# Side-chain swaps in a nanobody against a *Sulfolobaceae* nucleotidyl transferase domain

Our target is a polymerase nucleotidyl transferase domain-containing protein from *Sulfolobaceae*.

Target sequence: MRVIYEERMEVLNNIEKYLNEIKSAVLEKDPKAKILLFGSFVRGNFRPDSDIDILIISEEFGDNPHKYAELVNYIRDKIKHYSLFEFHVVTKKTYEEWYRKFIDVYREI

Starting nanobody, numbered sequentially along the chain: QVQLVESGGGLVQAGGSLRLSCAASGFTVRTHSIHWYRQAPGKEREWVAAIINNGSRTHYADSVKGRFTISRDNAKNTVYLQMNSLKPEDTAVYYCNVDILDRNGRLIDYWGQGTQVTVSA

Here is the predicted structure of the unmutated complex.
Amino acid sequence: MRVIYEERMEVLNNIEKYLNEIKSAVLEKDPKAKILLFGSFVRGNFRPDSDIDILIISEEFGDNPHKYAELVNYIRDKIKHYSLFEFHVVTKKTYEEWYRKFIDVYREI
Amino acid sequence: QVQLVESGGGLVQAGGSLRLSCAASGFTVRTHSIHWYRQAPGKEREWVAAIINNGSRTHYADSVKGRFTISRDNAKNTVYLQMNSLKPEDTAVYYCNVDILDRNGRLIDYWGQGTQVTVSA
């Protein structure tokens, strides 16, 4: 319990470092990708037990369970405390048709 | 508004060099990933190179690695593609490209008009 809490607080206290590492890992695999931060973290109603929602828009990796696993595993190898992050990996079409409608506040990283 | 204007294309003999420019307006090249694509007659548009907004790291298609160099000049808001050791198969219209989120959250591709590169044997 205390170790998990300390790991989550370490991530939150160093969030920009973690976001930069996620961005670097994604762009190394797909230079065309866009990465958005959304959900409660951006809306300002985040709690310490909340997930940080990361949307990755990628034609190569989006909407495909095998490609999702490949990319997310690569990201997880680059960051130590990844359990705080929830990754969504979609194509531009899925972003425009579904996610854009439901995301009210976001930050492009 | 967002615009990309390519220049620097022309006719060159094999083994020669050209430098393409992509002058940008309506956004800052320093904070965006900028791409070069090319399209040869009768072929699909293909990705060539990128300079990404993460530490200005660069990526290249295998067909151009070691011969092409992408760079940017933030003061001029311009991206360059230095093309060395040109081959006839590099003949194409070259386009620069950026994807930008607009104020409504739409992800919009912007393309320049293209610049013709012709490499003679």

Every structure and outcome here is computed, with effects judged by comparing predicted interfaces rather than by measurement.

## Arg106Tyr

We begin in CDR3 with Arg106Tyr, which leaves the modelled interface about level with the starting design. The binder's arginine lies against the target's Arg100, putting like charges close together. Tyrosine removes that pairing, hydrogen-bonds to Arg100 and also touches the target's Glu96. The chemistry looks more comfortable, yet brings no clear gain, so the starting design remains our incumbent, the best so far.

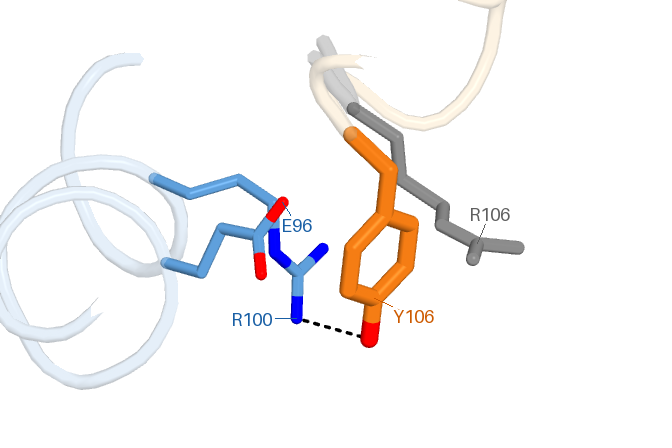
Arg106Tyr beside target Glu96 and Arg100, with the old side chain in gray, the new one in orange and the target's residues in blue. Throughout, dashed lines are the polar contacts of just the one model drawn; the description keeps to bonds found in a majority of the models.

## Asn53Pro

With Asn53Pro, in CDR2, predicted binding is essentially unchanged. Asparagine makes a hydrogen bond to the target's Lys23, whereas proline only grazes that residue. We can infer that this bond is dispensable, and we keep the incumbent.

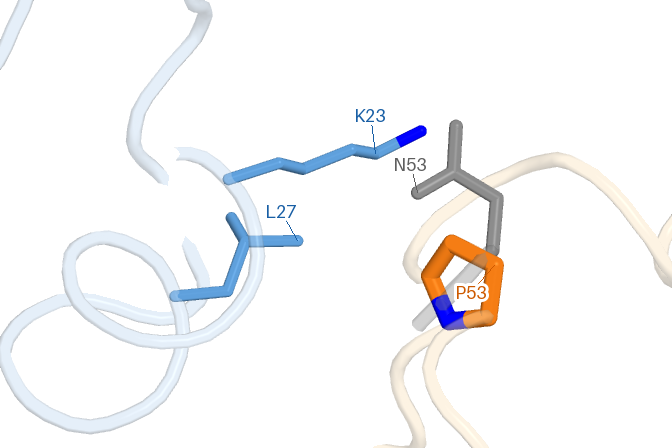
Asn53Pro with target Lys23 and Leu27.

## Leu101Glu

Leu101Glu makes the nanobody far less likely to bind, by the model. In the incumbent, this CDR3 leucine nestles against the target's Leu36, Tyr95, Tyr106 and Glu108. The variant cannot be placed reliably, so we have no new contacts to read. A plausible explanation is that a carboxylate is costly to bury in a mostly hydrophobic patch, especially beside another glutamate.

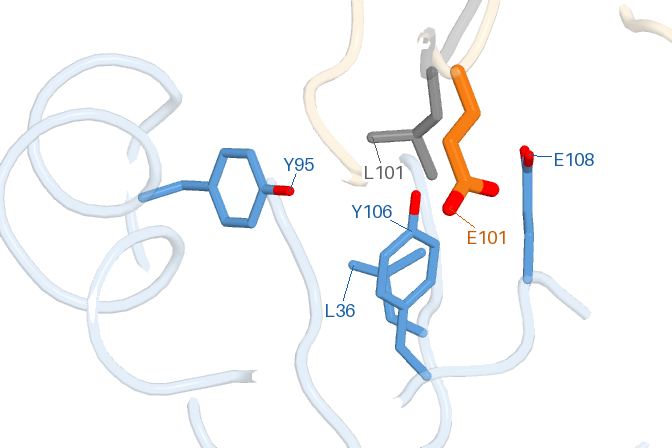
Leu101Glu laid onto the earlier design's pose, with target Leu36, Tyr95, Tyr106 and Glu108.

## His35Asn + Leu101Gln + Asn104Arg

Under His35Asn + Leu101Gln + Asn104Arg, the modelled interface deteriorates sharply, and no dependable binding geometry emerges. In the incumbent, His35 of CDR1 rests against the target's Pro31 and Lys32, Leu101 occupies the hydrophobic patch, and Asn104 of CDR3 has a backbone hydrogen bond to the target's Arg100. A polar residue at 101 is a suspect, as is a new positive charge near Arg100, but we cannot divide the blame.

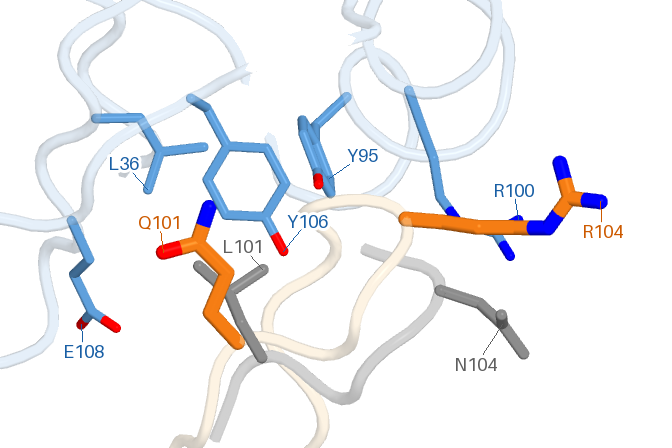
Leu101Gln and Asn104Arg laid onto the earlier design's pose, with target Leu36, Tyr95, Arg100, Tyr106 and Glu108.

## Asn53Leu

The Asn53Leu variant is predicted to bind more weakly. The hydrogen bond to the target's Lys23 gives way to a glancing contact. But remember that proline gives up the same bond at no apparent cost. Perhaps leucine's greasy bulk is awkward here, though the contacts do not settle it.

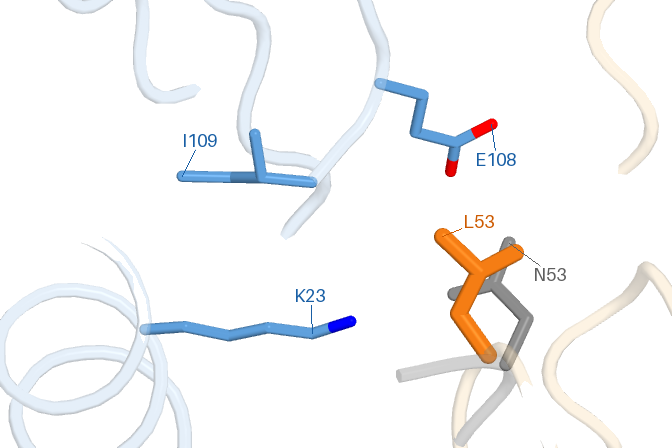
Asn53Leu, with the old binder laid onto the new pose, near target Lys23, Glu108 and Ile109.

## His32Glu + His35Glu + Ile100Gln

With His32Glu + His35Glu + Ile100Gln, binding becomes less likely, by the model, and the nanobody's placement is uncertain. Beforehand, His32 in CDR1 has no lasting contact, and Ile100 in CDR3 only brushes the target's Lys34. His35 has the clearest role, against the target's Pro31 and Lys32. Losing its ring could matter, but any of the three swaps might be responsible, and none is kept.

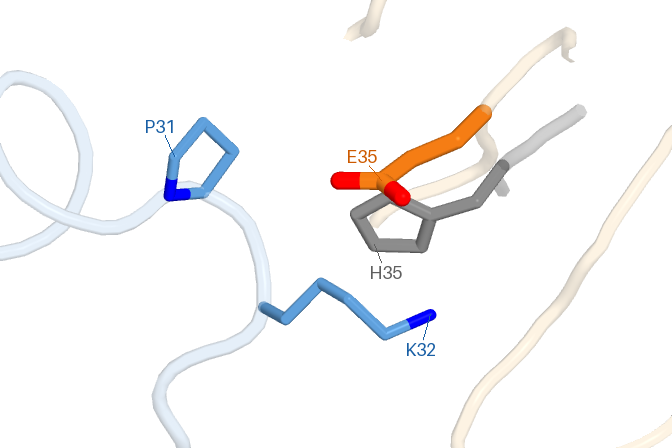
His35Glu with target Pro31 and Lys32.

## Asp109Glu

Asp109Glu, at the end of CDR3, improves the modelled interface. Aspartate makes only faint contact with the target's Lys32 and Lys92, while glutamate forms a salt bridge with Lys92. The charge is the same, so the gain probably comes from the reach of an extra methylene group. Although the binder's Leu107 loses its contact with the target's Ile57, this variant becomes the incumbent.

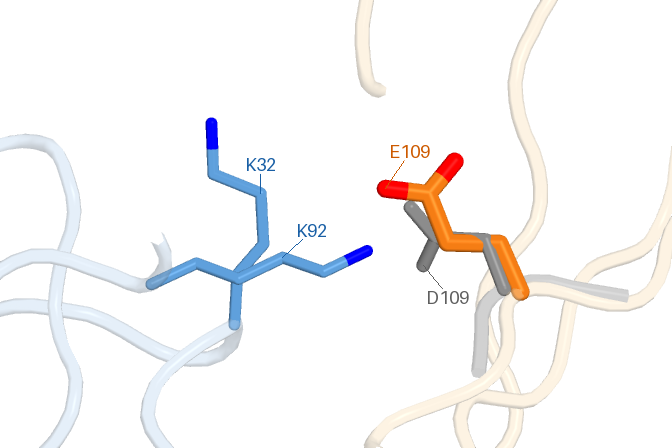
Asp109Glu with target Lys32 and Lys92.

## Ser56Gly + Asn104Asp + Arg106Tyr

The variant carrying Ser56Gly + Asn104Asp + Arg106Tyr is predicted to bind more tightly, and all three swaps go forward. Position 56, in CDR2, has no persistent contact before or after. Asp104 keeps the backbone hydrogen bond to the target's Arg100. The binder's Tyr106 again lies against the target's Glu96 and Arg100, hydrogen-bonding to the latter.

Together, the CDR3 swaps remove a positive charge and add a negative one near a target arginine, which may be the benefit. Still, Arg106Tyr alone was neutral in the starting design, so the credit stays with the set.

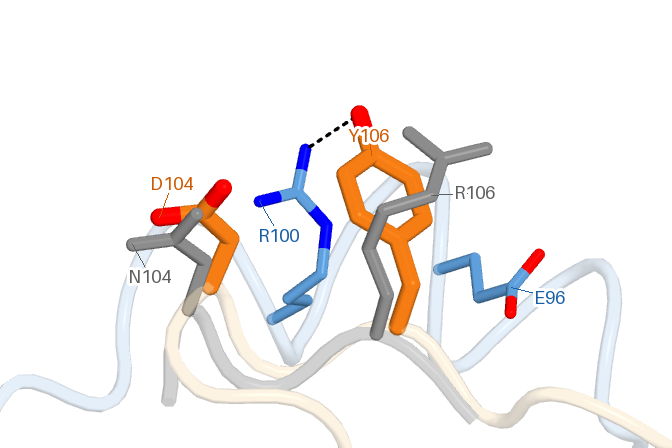
Arg106Tyr and Asn104Asp with target Glu96 and Arg100.

## Leu101Phe

Leu101Phe makes binding more likely, by the model, and gives us a new incumbent. Going in, leucine touches the target's Leu36, Tyr95 and Tyr106. Phenylalanine keeps Leu36 and Tyr95, leaves Tyr106, and reaches Lys34, Ile57 and Glu108. The broad ring seems to fill the patch better.

There is some rearrangement nearby. The binder's Asn97 and Asp99 lose their hydrogen bond and salt bridge to the target's Lys32, which now touches framework Trp47, and His35 slips off the target's Pro31. The fuller packing apparently outweighs those losses.

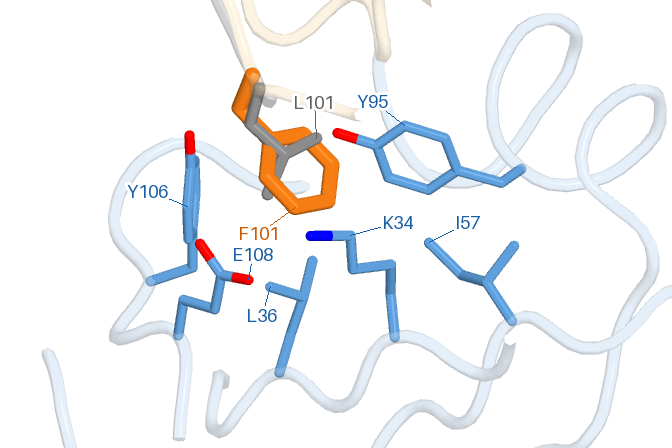
Leu101Phe with target Lys34, Leu36, Ile57, Tyr95, Tyr106 and Glu108.

## Glu109Val

After Glu109Val, predicted binding is much weaker, and the model finds no convincing way to seat the nanobody. Valine is short and uncharged, so it cannot replace the salt bridge to the target's Lys92. Taken with the aspartate result, this suggests that both charge and length matter. Glu109 stays.

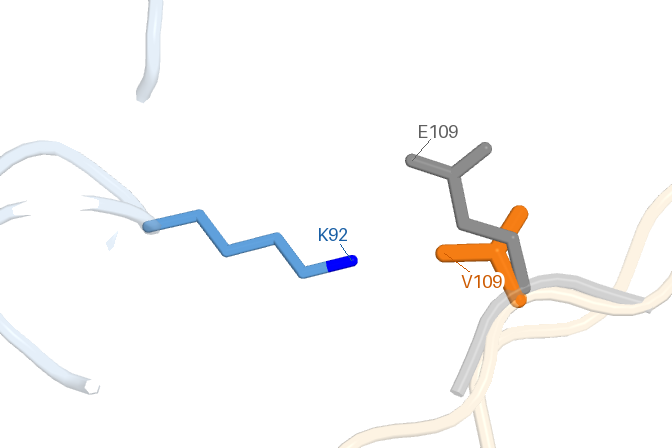
Glu109Val laid onto the earlier design's pose, with target Lys92.

## Leu107Phe

With Leu107Phe, the modelled interface deteriorates badly. This CDR3 leucine leans on the target's Lys34, while its backbone hydrogen-bonds to Lys92 and Glu96. Phenylalanine touches more of the target, adding Ile57, Tyr95 and side-chain contact with Lys92, and the binder's Asp99 settles against Lys34.

But notice what goes. The backbone bond to Glu96 disappears, and the binder's Phe101 loses Ile57. The two rings may be competing for space and displacing the loop. More contact need not mean a better fit, and we keep leucine.

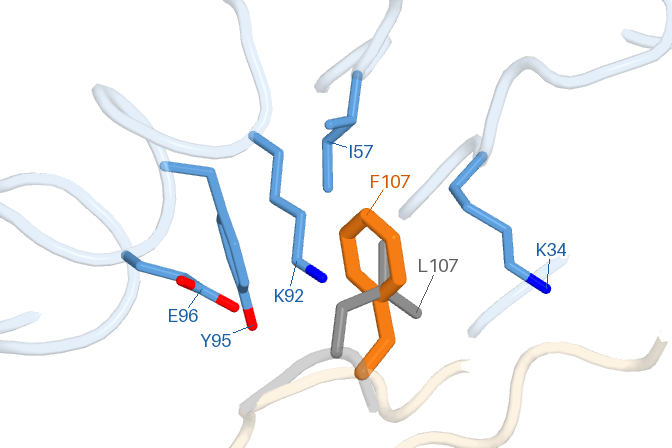
Leu107Phe with target Lys34, Ile57, Lys92, Tyr95 and Glu96.

## Ser33Asp

Ser33Asp, in CDR1, leaves the nanobody about as likely to bind, by the model. Serine has no regular partner, whereas aspartate forms a salt bridge with the target's Lys23. The binder's Ile52 also meets Lys23, and Asp99 regains its bridge to Lys32. Meanwhile, Trp47 and His59 lose contact with the target's Lys32 and Pro31, respectively. Gains and losses may simply cancel, and the incumbent stands.

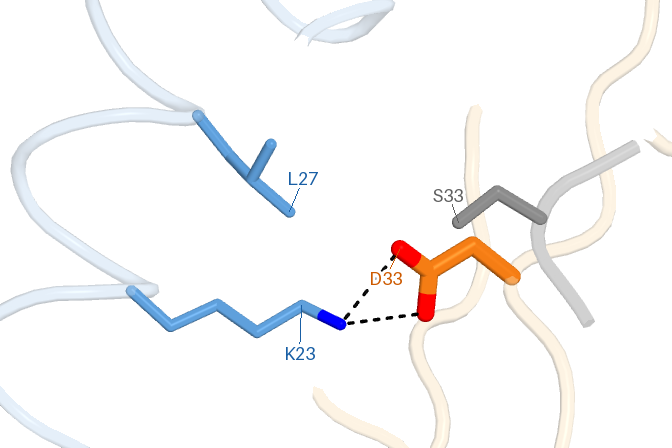
Ser33Asp with target Lys23 and Leu27.

## Phe101Gln + Gly105Leu + Tyr106Arg

For Phe101Gln + Gly105Leu + Tyr106Arg, the model predicts far weaker binding and offers no trustworthy placement. Glutamine removes the ring from the hydrophobic patch. Leucine adds bulk where Gly105 makes a backbone hydrogen bond to the target's Tyr95. Arginine gives up the tyrosine's contacts and restores a positive charge near the target's Arg100. Each is a possible liability, and this variant cannot separate them.

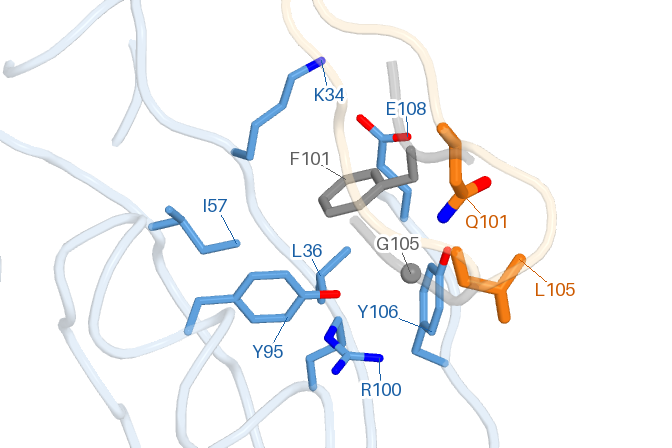
Phe101Gln and Gly105Leu laid onto the earlier design's pose, with target Lys34, Leu36, Ile57, Tyr95, Arg100, Tyr106 and Glu108.

## Phe101Val

Phe101Val leaves the nanobody much less likely to bind, by the model, with its position on the target unresolved. Valine is hydrophobic, but it is short and branches close to the backbone. It probably cannot span the target's Leu36, Ile57 and Tyr95 as phenylalanine does. So this position seems to need size as well as hydrophobicity, and Phe101 stays.

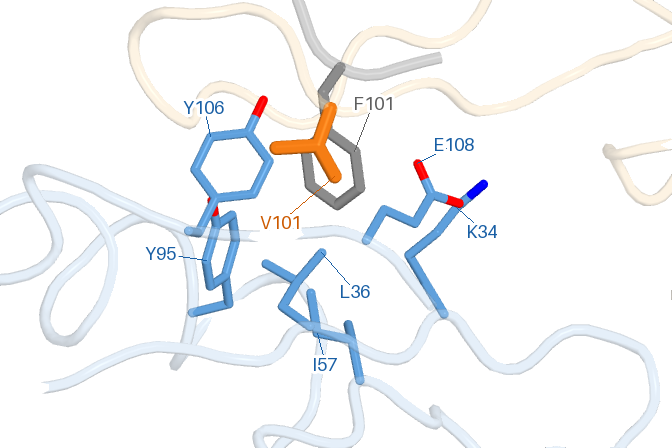
Phe101Val with target Lys34, Leu36, Ile57, Tyr95, Tyr106 and Glu108.

## Asn53Ser

Asn53Ser makes no appreciable difference to the modelled interface. Serine preserves the hydrogen bond to the target's Lys23 with a smaller side chain. Asparagine, proline and serine all fare similarly here, and only leucine falls behind, which suggests a preference for compact or polar residues. We retain asparagine.

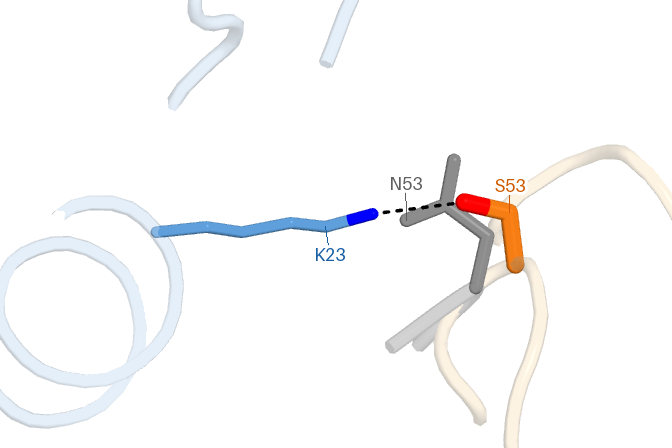
Asn53Ser with target Lys23.

## Ala50Ile

With Ala50Ile, in CDR2, the modelled interface deteriorates. Alanine scarcely reaches the target's Pro31, while isoleucine sits against it. Around it, the binder's His35 shifts from the target's Lys32 to Pro31, Trp47 loses Lys32, and His59 loses Pro31. Asn97 and Asp99 recover their polar bonds to Lys32, but that does not rescue the variant. The added bulk may disturb how its neighbors cradle this target loop, so alanine stays.

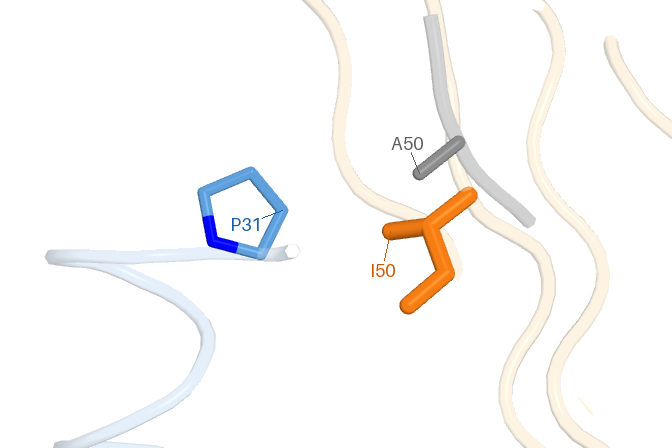
Ala50Ile with target Pro31.

## His32Glu

On its own, His32Glu is predicted to tighten binding, and it joins the incumbent. Where histidine has no stable contact, glutamate forms a salt bridge with the target's Lys34, apparently worth the nearby like charge of Glu108. The binder's Asn97 and Asp99 also regain their bonds to the target's Lys32, while Trp47 lets go of it.

We saw this swap earlier in a variant that lost ground. Its companions may have been the problem, although the rest of the binder has also changed since then.

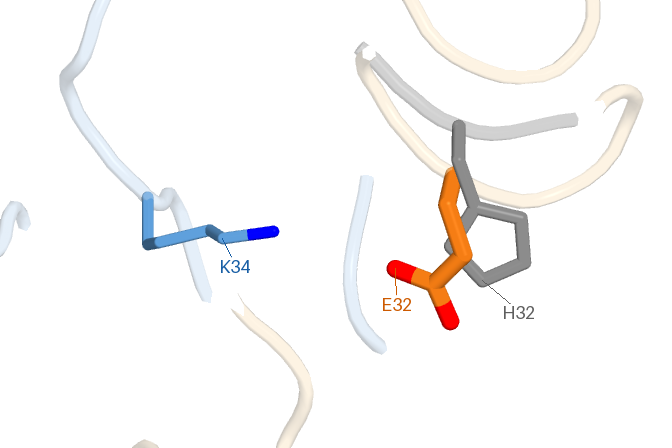
His32Glu with target Lys34.

## His59Met

With His59Met, in CDR2, predicted binding holds steady. Methionine rests on the target's Leu27 and Pro31 just as histidine does, and the binder's Arg57 gains a hydrogen bond to the backbone of the target's Ser24. Either side chain seems able to cover this surface, and the incumbent is unchanged.

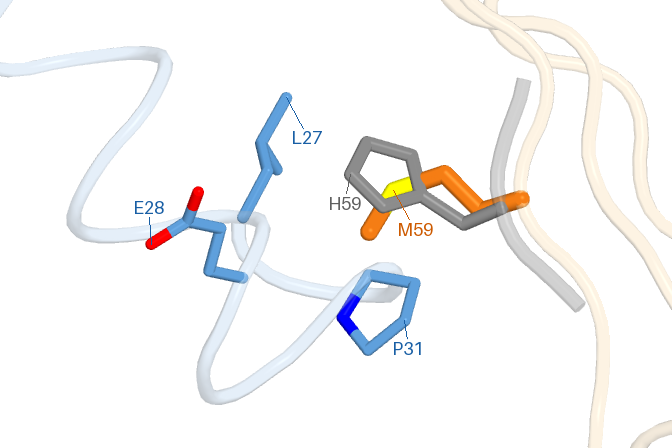
His59Met with target Leu27, Glu28 and Pro31.

## The resulting design and what the target wants

The best design overall carries His32Glu + Ser56Gly + Leu101Phe + Asn104Asp + Arg106Tyr + Asp109Glu. Its interface is modelled with confidence, and it is predicted to bind far more tightly than the starting nanobody.

Final sequence: QVQLVESGGGLVQAGGSLRLSCAASGFTVRTESIHWYRQAPGKEREWVAAIINNGGRTHYADSVKGRFTISRDNAKNTVYLQMNSLKPEDTAVYYCNVDIFDRDGYLIEYWGQGTQVTVSA

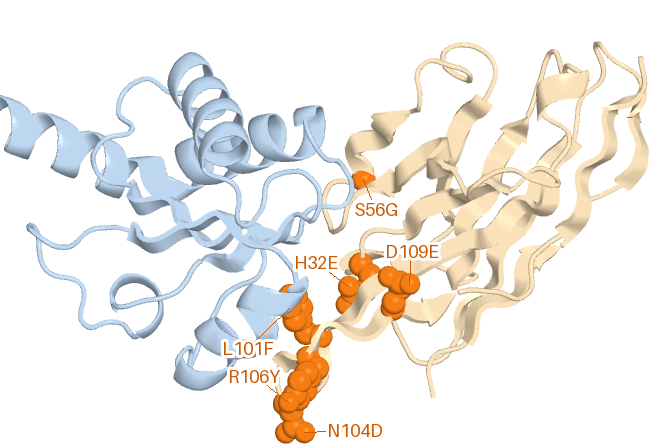
The whole final complex, with the target in pale blue, the binder in pale orange and the side chains that differ from the start as orange spheres.

So what do the predictions favor? CDR3 carries much of the interface. They favor a large hydrophobic residue at binder position 101, phenylalanine above leucine, against the target's Leu36, Ile57 and Tyr95. They favor leucine at 107, in a stretch where the backbones of residues 104, 105 and 107 hydrogen-bond to the target's Arg100, Tyr95, Lys92 and Glu96. Asp104 and Tyr106 suit the area around Arg100, though their benefit appears only as a set with Gly56.

They also favor well-placed acids facing the target's lysines: Glu32 for Lys34, and the retained Asp99 for Lys32. Glutamate is preferred at 109, probably for reaching Lys92, although that bridge is not evident in the final model. An added salt bridge is no guarantee, as Asp33 shows.

CDR2 is more forgiving, accepting compact or polar residues at 53 and histidine or methionine at 59. What the predictions advise against is an acidic or undersized side chain at 101, valine at 109, leucine at 53, and extra bulk at 50 or 107, even when that bulk touches more of the target.